# Antibody Fv design against a bacterial SCP2 domain-containing protein

The target was a bacterial SCP2 domain-containing protein, or possibly one domain of it, and the binder was an antibody Fv.

Target sequence: MSASDTRKQILETIDRLLADVPAFRRLRLVLQVTLRARGGDAPIWRVELPARKVVREPAPDARLYVEMAREEFNRLAGAGFHDWAESFQRGRVRVTGDSAVVRLLGEVGRRALARAPAGRTSRAGAG

Starting design: VH: QVQLQQSGPDVVRPGVSVKISCKGSGYNFTERRMHWVKQSHAKSLEWIGVIDPKYAKAKYNQKFKGKAAITVDKSSSTAYLELARLTSEDSAIYYCASQERGSAMDYWGQGTSVTVSS VL: DIVLTQSPATLSVTPGDSVSLSCRASQTVLKHLHWYQQKSHESPRLLIKYASTLESGIPSRFSGSGSGTDFTLSINSVETEDFGMYFCQQYDLGRWTFGAGTKLELK

The two are predicted to dock like this:
């Protein structure tokens, strides 16, 4: 998979997650994303929010580190927030870094899951 | 625990370069980021830049691009700050400071005095 | 760039006094503001991270508060070992900046 294709997938993932969890639009930070490949060096990506800048390079200015197998990223490409959250819960996506940022993401994520699980949006009209 | 030991003071003439070292010990050198900070006569602190030793990737304050070069030697667990084309305005104390990923600068070296004398 | 403005520039006190030091950011930094102490002839020392989290080994007489643009470092019952410079510091999008500092000195 080319670097151009990976960059596009990261951008599409950002857009989809922001659509599923609008509160994430408030994030102002740099992430380092590591996509581990078998038998070789893992590609490393610097992601800047909210600017949506994605560059293949290490991010010494990152406050958040997201790490997963390349195969897991490919599987989650095109997936929504619930699938990403499940992958994180199962330990396939590892998120570390600045404790205040990690805590914020956790709180926002829990609120998003409570608000919009499959079938719950239909309940808002039923009372 | 994390300890940062810097090289001793330098007195140099204008126009030359100086290279300051910062040796880290008590931790895995590639697991923490290293910053360099300048403290001038007015006691103000200025961030120079940061390096990720794992990838030898540095990022600089724009003010110090062309003046400062930050490098590492992983085999000796040492970070370096090189300052080029020194003037009297470069006379200062220079600190290295360690940072766990995503945290504040929690460990500092003892400082290295650079005096540019004409 | 985000500018941090510390006030007062100098604070003269007697040991036992309680004091507050101010740091104001030109833009919101949320809670991403840290406080450092620098005693005479020493390197800076982290006191408080993320506005209010006391660093391990720092005496409980130090505390921090604030979010957004207005932040306060408080010292309850100043001791003689507390004299020196105090700096606030922020990080936003790969830019670390420091305030000019407040000097805490014996009256």
């Amino acid at each position: 998979m080319s670097a151009s294709d990976t960059r596009k997938q990261i951008l599409e993932t950002i857009d989809r997650l922001l659509a599923d969890v609008p509160a994430f639009r408030r994030l102002r930070l740099v992430l380092q994303v590591t996509l581990r490949a078998r038998g070789g060096d893992a590609p490393i990506w610097r992601v800047e929010l909210p600017a949506r800048k994605v560059v293949r390079e290490p991010a010494p200015d990152a406050r958040l580190y997201v790490e997963m197998a390349r195969e897991e990223f490919n599987r989650l490409a095109g997936a929504g927030f619930h699938d990403w959250a499940e992958s994180f819960q199962r330990g396939r996506v590892r998120v570390t870094g600045d404790s205040a940022v990690v805590r914020l993401l956790g709180e926002v994520g829990r609120r998003a899951l409570a608000r919009a699980p499959a079938g719950r949006t239909s309940r808002a009209g039923a009372g | 625990q994390v300890q940062l030991q810097q090289s001793g003071p330098d007195v140099v003439r204008p126009g030359v370069s100086v290279k300051i070292s910062c040796k880290g010990s008590g931790y895995n050198f590639t697991e923490r980021r290293m910053h360099w900070v300048k403290q001038s006569h007015a006691k103000s602190l200025e961030w120079i830049g940061v390096i990720d030793p794992k990838y030898a990737k540095a990022k600089y304050n724009q003010k110090f691009k062309g003046k400062a070069a930050i490098t590492v030697d992983k085999s000796s667990s040492t970070a370096y700050l090189e300052l080029a084309r020194l003037t009297s305005e470069d006379s200062a104390i220079y600190y290295c400071a360690s940072q766990e990923r995503g945290s504040a600068m929690d460990y500092w070296g003892q400082g290295t005095s650079v005096t540019v004398s004409s | 760039d985000i500018v941090l403005t510390q006030s007062p520039a100098t604070l003269s006190v007697t040991p036992g006094d309680s004091v507050s030091l101010s740091c104001r950011a030109s833009q919101t930094v949320l809670k991403h503001l840290h406080w450092y102490q620098q005693k005479s002839h020493e390197s800076p020392r982290l006191l408080i991270k993320y506005a209010s989290t006391l660093e391990s080994g720092i005496p409980s007489r130090f505390s921090g508060s604030g979010s957004g643009t207005d932040f306060t470092l408080s010292i309850n019952s100043v001791e003689t070992e507390d004299f020196g410079m105090y700096f606030c510091q922020q990080y936003d999008l790969g830019r670390w900046t420091f305030g000019a500092g407040t000097k805490l000195e014996l009256k």

The site centred on the target loop from E57 to R63, flanked by strand residues such as I44 and Y65, the loop residues R28 and D98, and a helix carrying A100 and V101. Target residues have no prefix here, while H: and L: mark the binder's heavy and light chains, each numbered sequentially. All structures and outcomes below were computed predictions, not measurements.

## The heavy chain at P60 and Y65

In trial 1, introducing H:V50I and H:R101L improved predicted binding. In CDR-H2, isoleucine rested against P60 as valine had. In CDR-H3, leucine kept arginine's contact with Y65 and also reached G97. Nonpolar side chains plausibly suited the proline and tyrosine rings, although neither substitution was tested alone. Both were carried forward.

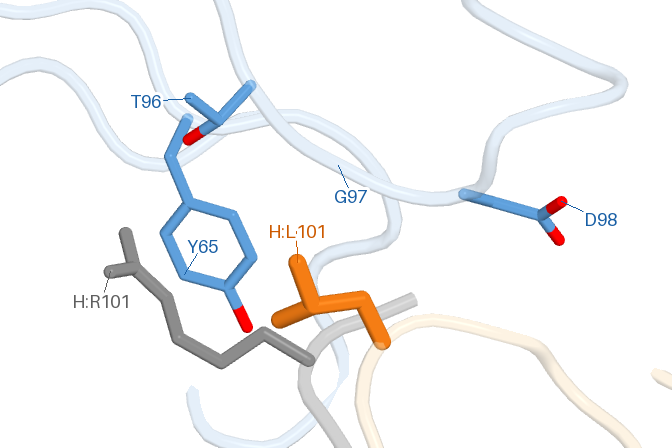
H:R101L beside Y65, G97 and D98, with the old side chain gray, the new one orange and target residues blue. In every panel, a dashed line is a polar contact in that particular model; the text goes by what most predictions agree on, which may be fewer bonds.

## The polar contacts at R28, D61 and D98

For H:K59N with L:D92T in trial 2, the computed call was far worse. H:K59 in CDR-H2 had formed a salt bridge with D61, and L:D92 in CDR-L3 another with R28. With neutral residues in their place, the Fv could not be placed reliably on the target. Lost charge pairing was a likely cause, but either substitution could have been responsible, and both were dropped.

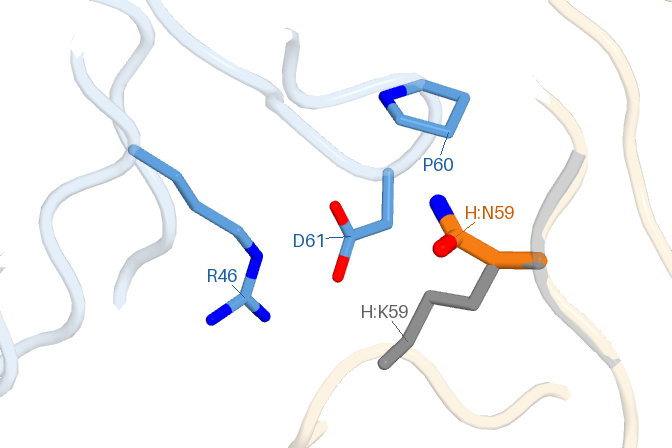
H:K59N near R46, P60 and D61, with the variant overlaid on the earlier design's pose.

Engineered into the best design so far in trial 3, L:Y50F greatly loosened predicted binding. This CDR-L2 tyrosine had hydrogen-bonded to D98 and lain against D98 and A100. Phenylalanine still touched D98 but lost the bond and the A100 contact. Elsewhere, H:L101 left G97 and H:K59 met P60. Since only a hydroxyl was removed, its bond to the carboxylate probably mattered, and tyrosine stayed.

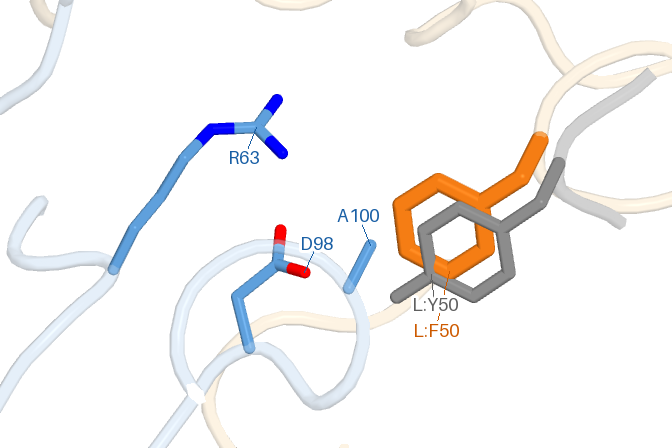
L:Y50F beside R63, D98 and A100.

Introducing L:Y91W and L:D92P in trial 4 brought a steep decline in modelled binding. L:Y91 in CDR-L3 had hydrogen-bonded to the D61 backbone while leaning on R63. Tryptophan lacks that hydroxyl, and proline both restricts the backbone and offers no charge to R28. No dependable binding geometry emerged, so these explanations remained inferences. Neither substitution was kept.

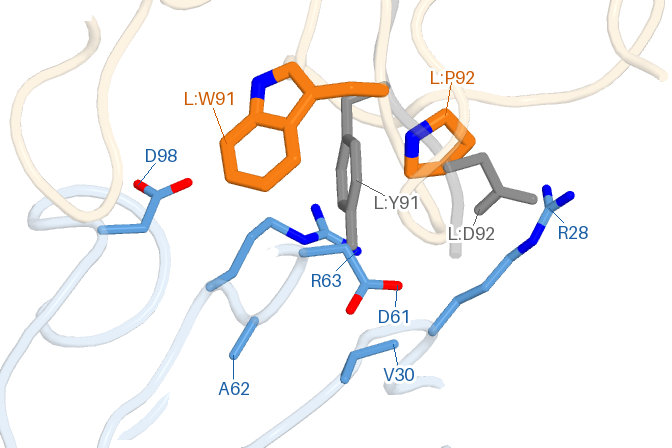
L:Y91W and L:D92P near R28, D61 and R63.

For L:Y91F alone in trial 5, the prediction was far worse. The Fv's placement was again uncertain, even though the aromatic ring remained. This suggested that the hydroxyl's bond to the D61 backbone helped anchor the central loop, and the tyrosine was retained.

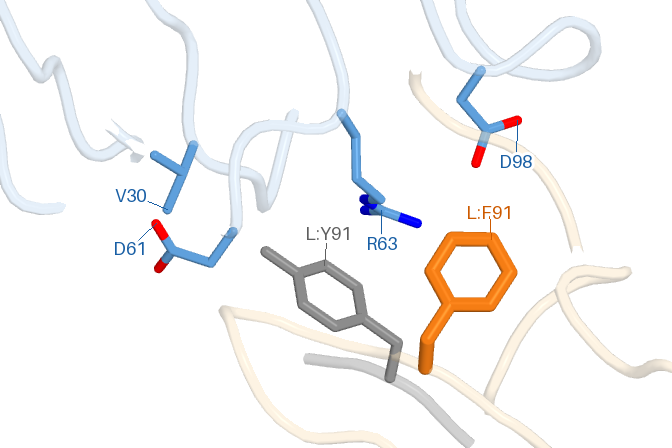
L:Y91F among V30, D61, R63 and D98.

Built into the best design so far in trial 6, H:K57F, H:L101Y and L:Y91S sharply weakened predicted binding. They replaced a lysine paired with E57, the leucine against Y65 and G97, and the tyrosine at D61. The modelled complex was too uncertain to show new contacts. Serine's hydroxyl probably could not reach as far as tyrosine's, but the heavy-chain substitutions may also have contributed. All were discarded.

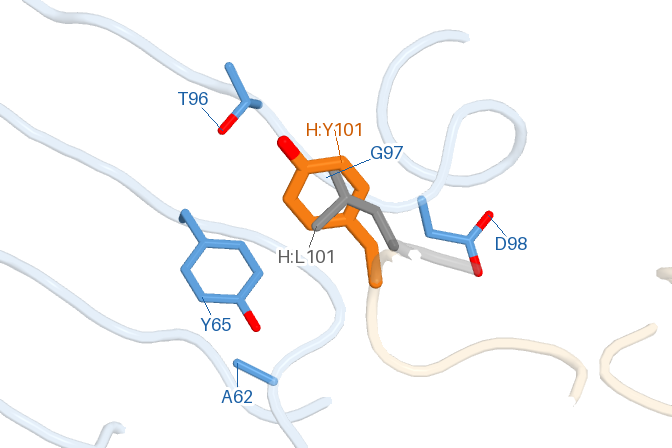
H:L101Y near Y65, G97 and D98.

## The E57 end of the loop and the helix

In trial 7, introducing H:K57Y gave an improvement in computed binding. The CDR-H2 lysine had made a salt bridge with E57 and touched P58 and P60. Tyrosine kept the proline contacts, lay against E57 and hydrogen-bonded to it. Meanwhile H:K59 gained a salt bridge to E57 and contact with P60. Aromatic rings pack well against prolines, so the design may have gained packing while a neighbour took over the charge pairing. The substitution was adopted.

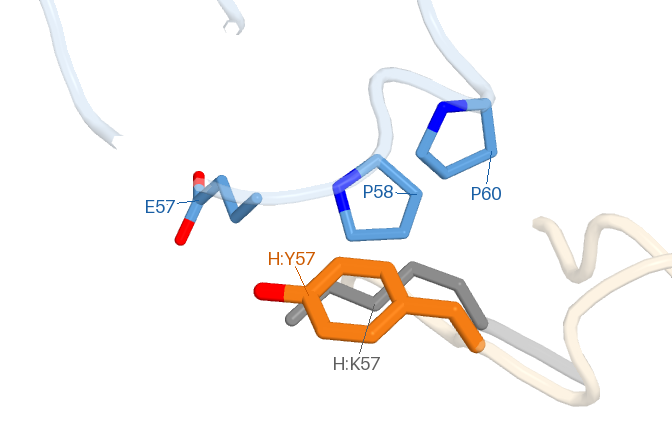
H:K57Y beside E57, P58 and P60.

For L:K31F in trial 8, the computed call was better. The CDR-L1 lysine had made no consistent contact with the target, whereas phenylalanine settled against A100, V101 and L104. Covering this nonpolar face of the helix was the likely benefit, and L:F31 joined the best design so far.

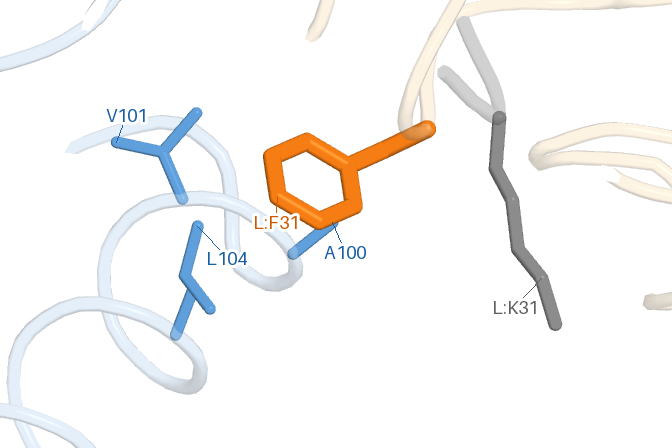
L:K31F beside A100, V101 and L104.

## The central loop from P58 to R63

Engineered in together in trial 9, H:D52A, L:H32D and L:A51V tightened predicted binding. L:H32 in CDR-L1 had by then only rested against R63, and aspartate formed a salt bridge with it, despite sitting near the similarly charged D98. H:A52 kept the P60 contact without putting a charge against the ring, and nearby H:Y55 gained a hydrogen bond to Q32. Neither L:A51 nor L:V51 made a lasting target contact. The credit could not be divided, and all three were carried forward.

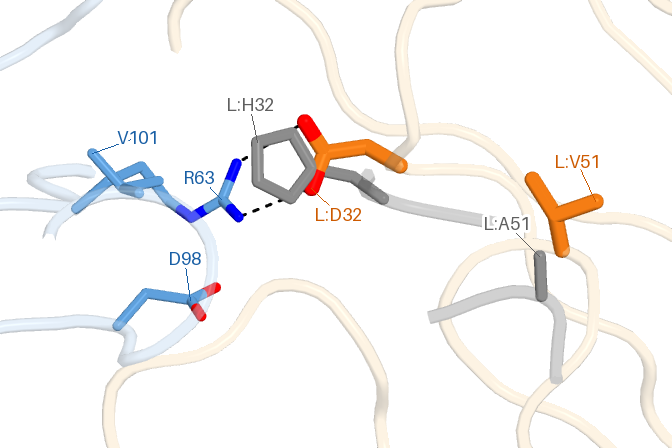
L:H32D and L:A51V with R63, D98 and V101.

Introducing H:Y55Q and H:Y57G in trial 10 led to a decline in predicted binding. Glutamine still touched I44 and P58 but lost the bond to Q32, while glycine gave up E57 and only grazed the prolines. The salt bridge from H:K59 to E57 and the packing of L:Y50 against D98 also disappeared. Thinner coverage of the loop was a plausible cause, and both tyrosines stayed.

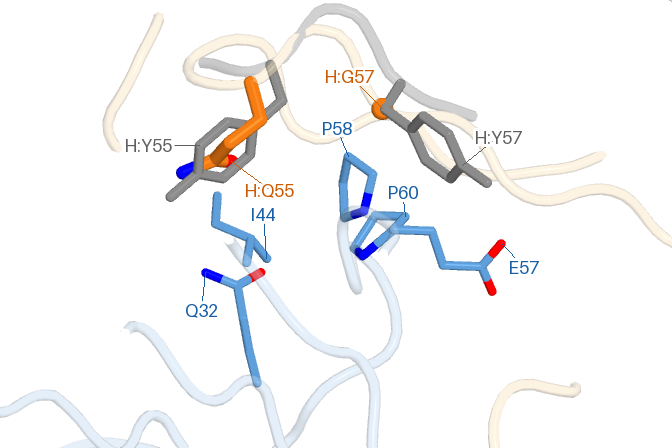
H:Y55Q and H:Y57G near Q32, I44, E57, P58 and P60.

For H:A52S in trial 11, the computed call was no real difference. Serine met P60 as alanine had, although H:Y55 lost its hydrogen bond to Q32. That bond therefore seemed to contribute little, and either small side chain appeared to fit. Alanine was retained.

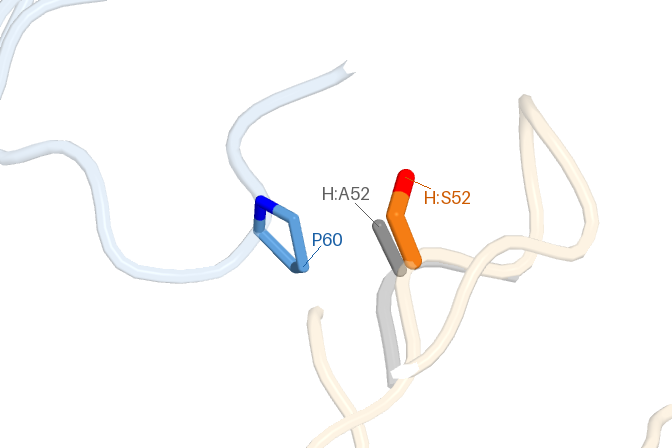
H:A52S beside P60.

## The surface from R63 and Y65 to the helix

Placed in the best design so far in trial 12, H:I50V, H:L101R and L:D32N greatly loosened modelled binding. Valine still touched P60, and arginine kept Y65 and G97 while adding a backbone-to-backbone hydrogen bond with D98. Asparagine removed the like-charge pairing with D98 but reduced the R63 salt bridge to a hydrogen bond. That lost attraction may have mattered, but trial 1 was undone at the same time. The set was rejected.

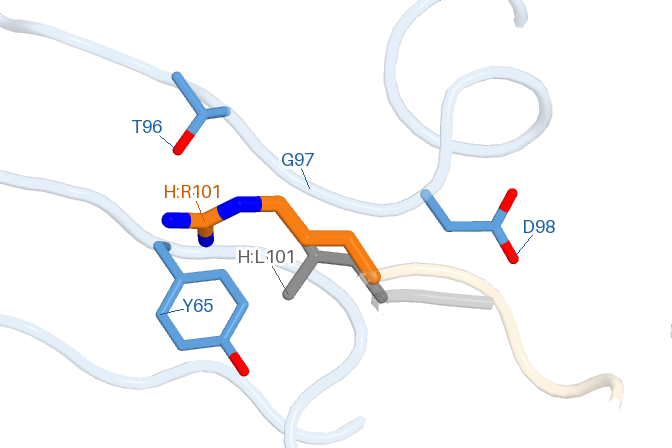
H:L101R near Y65, G97 and D98.

In trial 13, introducing H:A52S, H:S103T and L:F31N produced a large drop in predicted binding. L:F31 had still covered A100 and V101, whereas asparagine found no regular partner. In CDR-H3, threonine pressed against R63, which serine had only brushed. Elsewhere, L:L30 met R28, but H:K59 and L:Y50 lost their packing against D61 and D98, respectively. As H:A52S had been neutral alone, uncovering the helix seemed the likeliest cause, though H:S103T could not be excluded. None was kept.

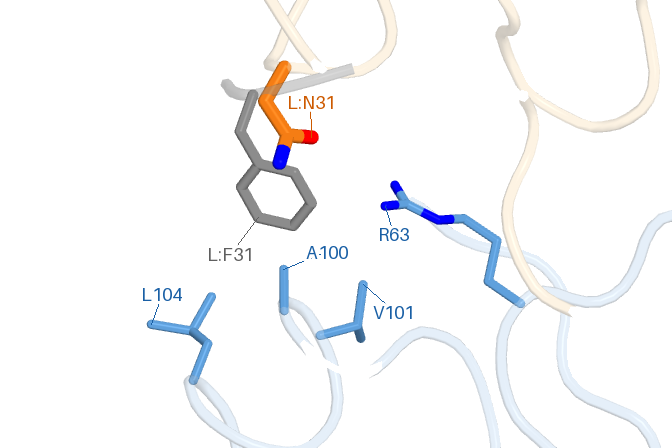
L:F31N near R63, A100, V101 and L104.

## The heavy chain from E57 to Y65

For H:Y57W with H:L101A in trial 14, the prediction was about the same. Tryptophan covered E57, P58 and P60 without tyrosine's hydrogen bond, and alanine still reached Y65 and G97. H:K59 lost its E57 salt bridge and its packing against R46. Preserved packing at the substituted positions may have been enough, although opposing effects could have cancelled. The best design so far was unchanged.

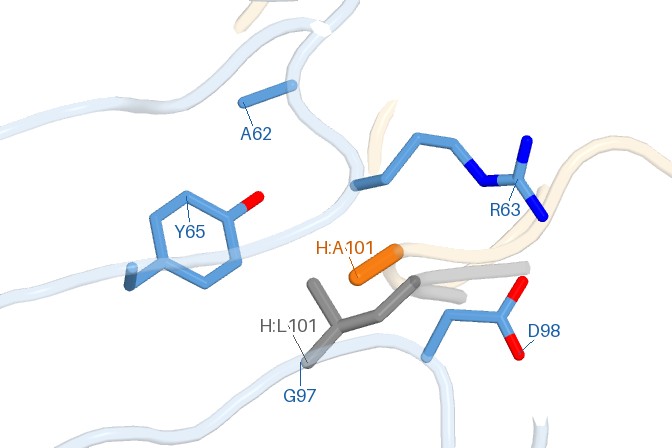
H:L101A near R63, Y65, G97 and D98.

Engineered into that design in trial 15, H:R33L severely weakened predicted binding. The CDR-H1 arginine had hydrogen-bonded to the P60 backbone and to Y65, while leucine merely touched P60. Nonpolar contact apparently could not replace a long hydrogen-bond donor here, and arginine stayed.

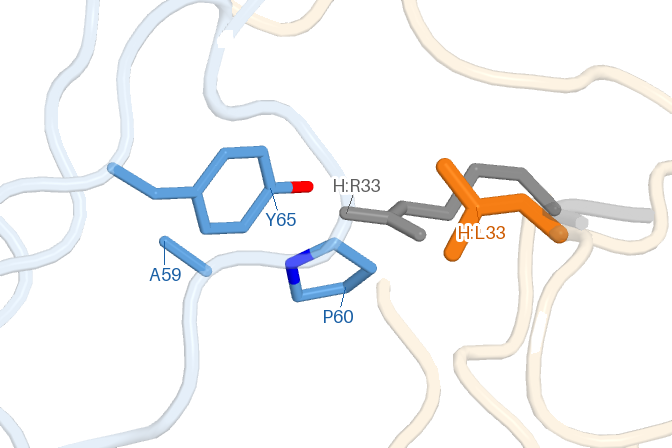
H:R33L beside A59, P60 and Y65.

## The whole interface

The best design overall came from trial 9 and carried H:V50I, H:D52A, H:K57Y, H:R101L, L:K31F, L:H32D and L:A51V. Its predicted binding was far better than the starting design's, and its interface was modelled with confidence.

Final design: VH: QVQLQQSGPDVVRPGVSVKISCKGSGYNFTERRMHWVKQSHAKSLEWIGIIAPKYAYAKYNQKFKGKAAITVDKSSSTAYLELARLTSEDSAIYYCASQELGSAMDYWGQGTSVTVSS VL: DIVLTQSPATLSVTPGDSVSLSCRASQTVLFDLHWYQQKSHESPRLLIKYVSTLESGIPSRFSGSGSGTDFTLSINSVETEDFGMYFCQQYDLGRWTFGAGTKLELK

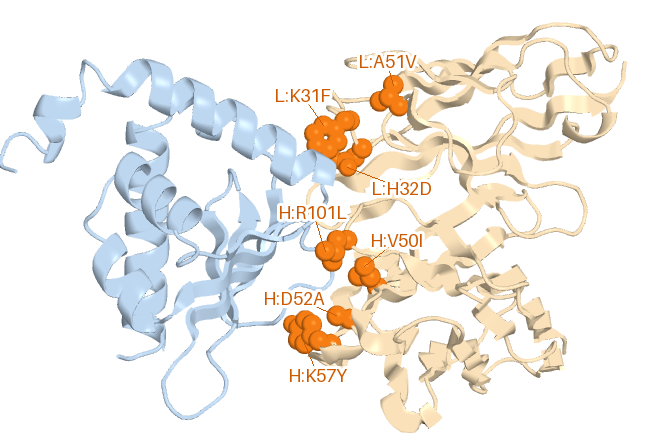
The final complex, with the target pale blue, the binder pale orange and side chains that differ from the start as orange spheres.

The predictions favored keeping the polar anchors: H:R33 for the P60 backbone and Y65, L:Y50 for D98, and L:Y91 for the D61 backbone. They also favored aromatic packing, with H:Y57 (or possibly tryptophan) over the loop's prolines and L:F31 on the nonpolar helix. Less certainly, because the evidence came mostly from combined substitutions, they favored acidic L:D32 and L:D92 facing R63 and R28, basic H:K59 near E57 and D61, nonpolar H:I50 and H:L101, and a small neutral residue such as H:A52 against P60.

The changes to avoid, by these predictions, were removing the hydroxyl from either anchoring tyrosine or replacing H:R33 with a nonpolar side chain, and probably also neutralizing the salt bridges to the target's arginines or trading the aromatic rings for small or polar residues.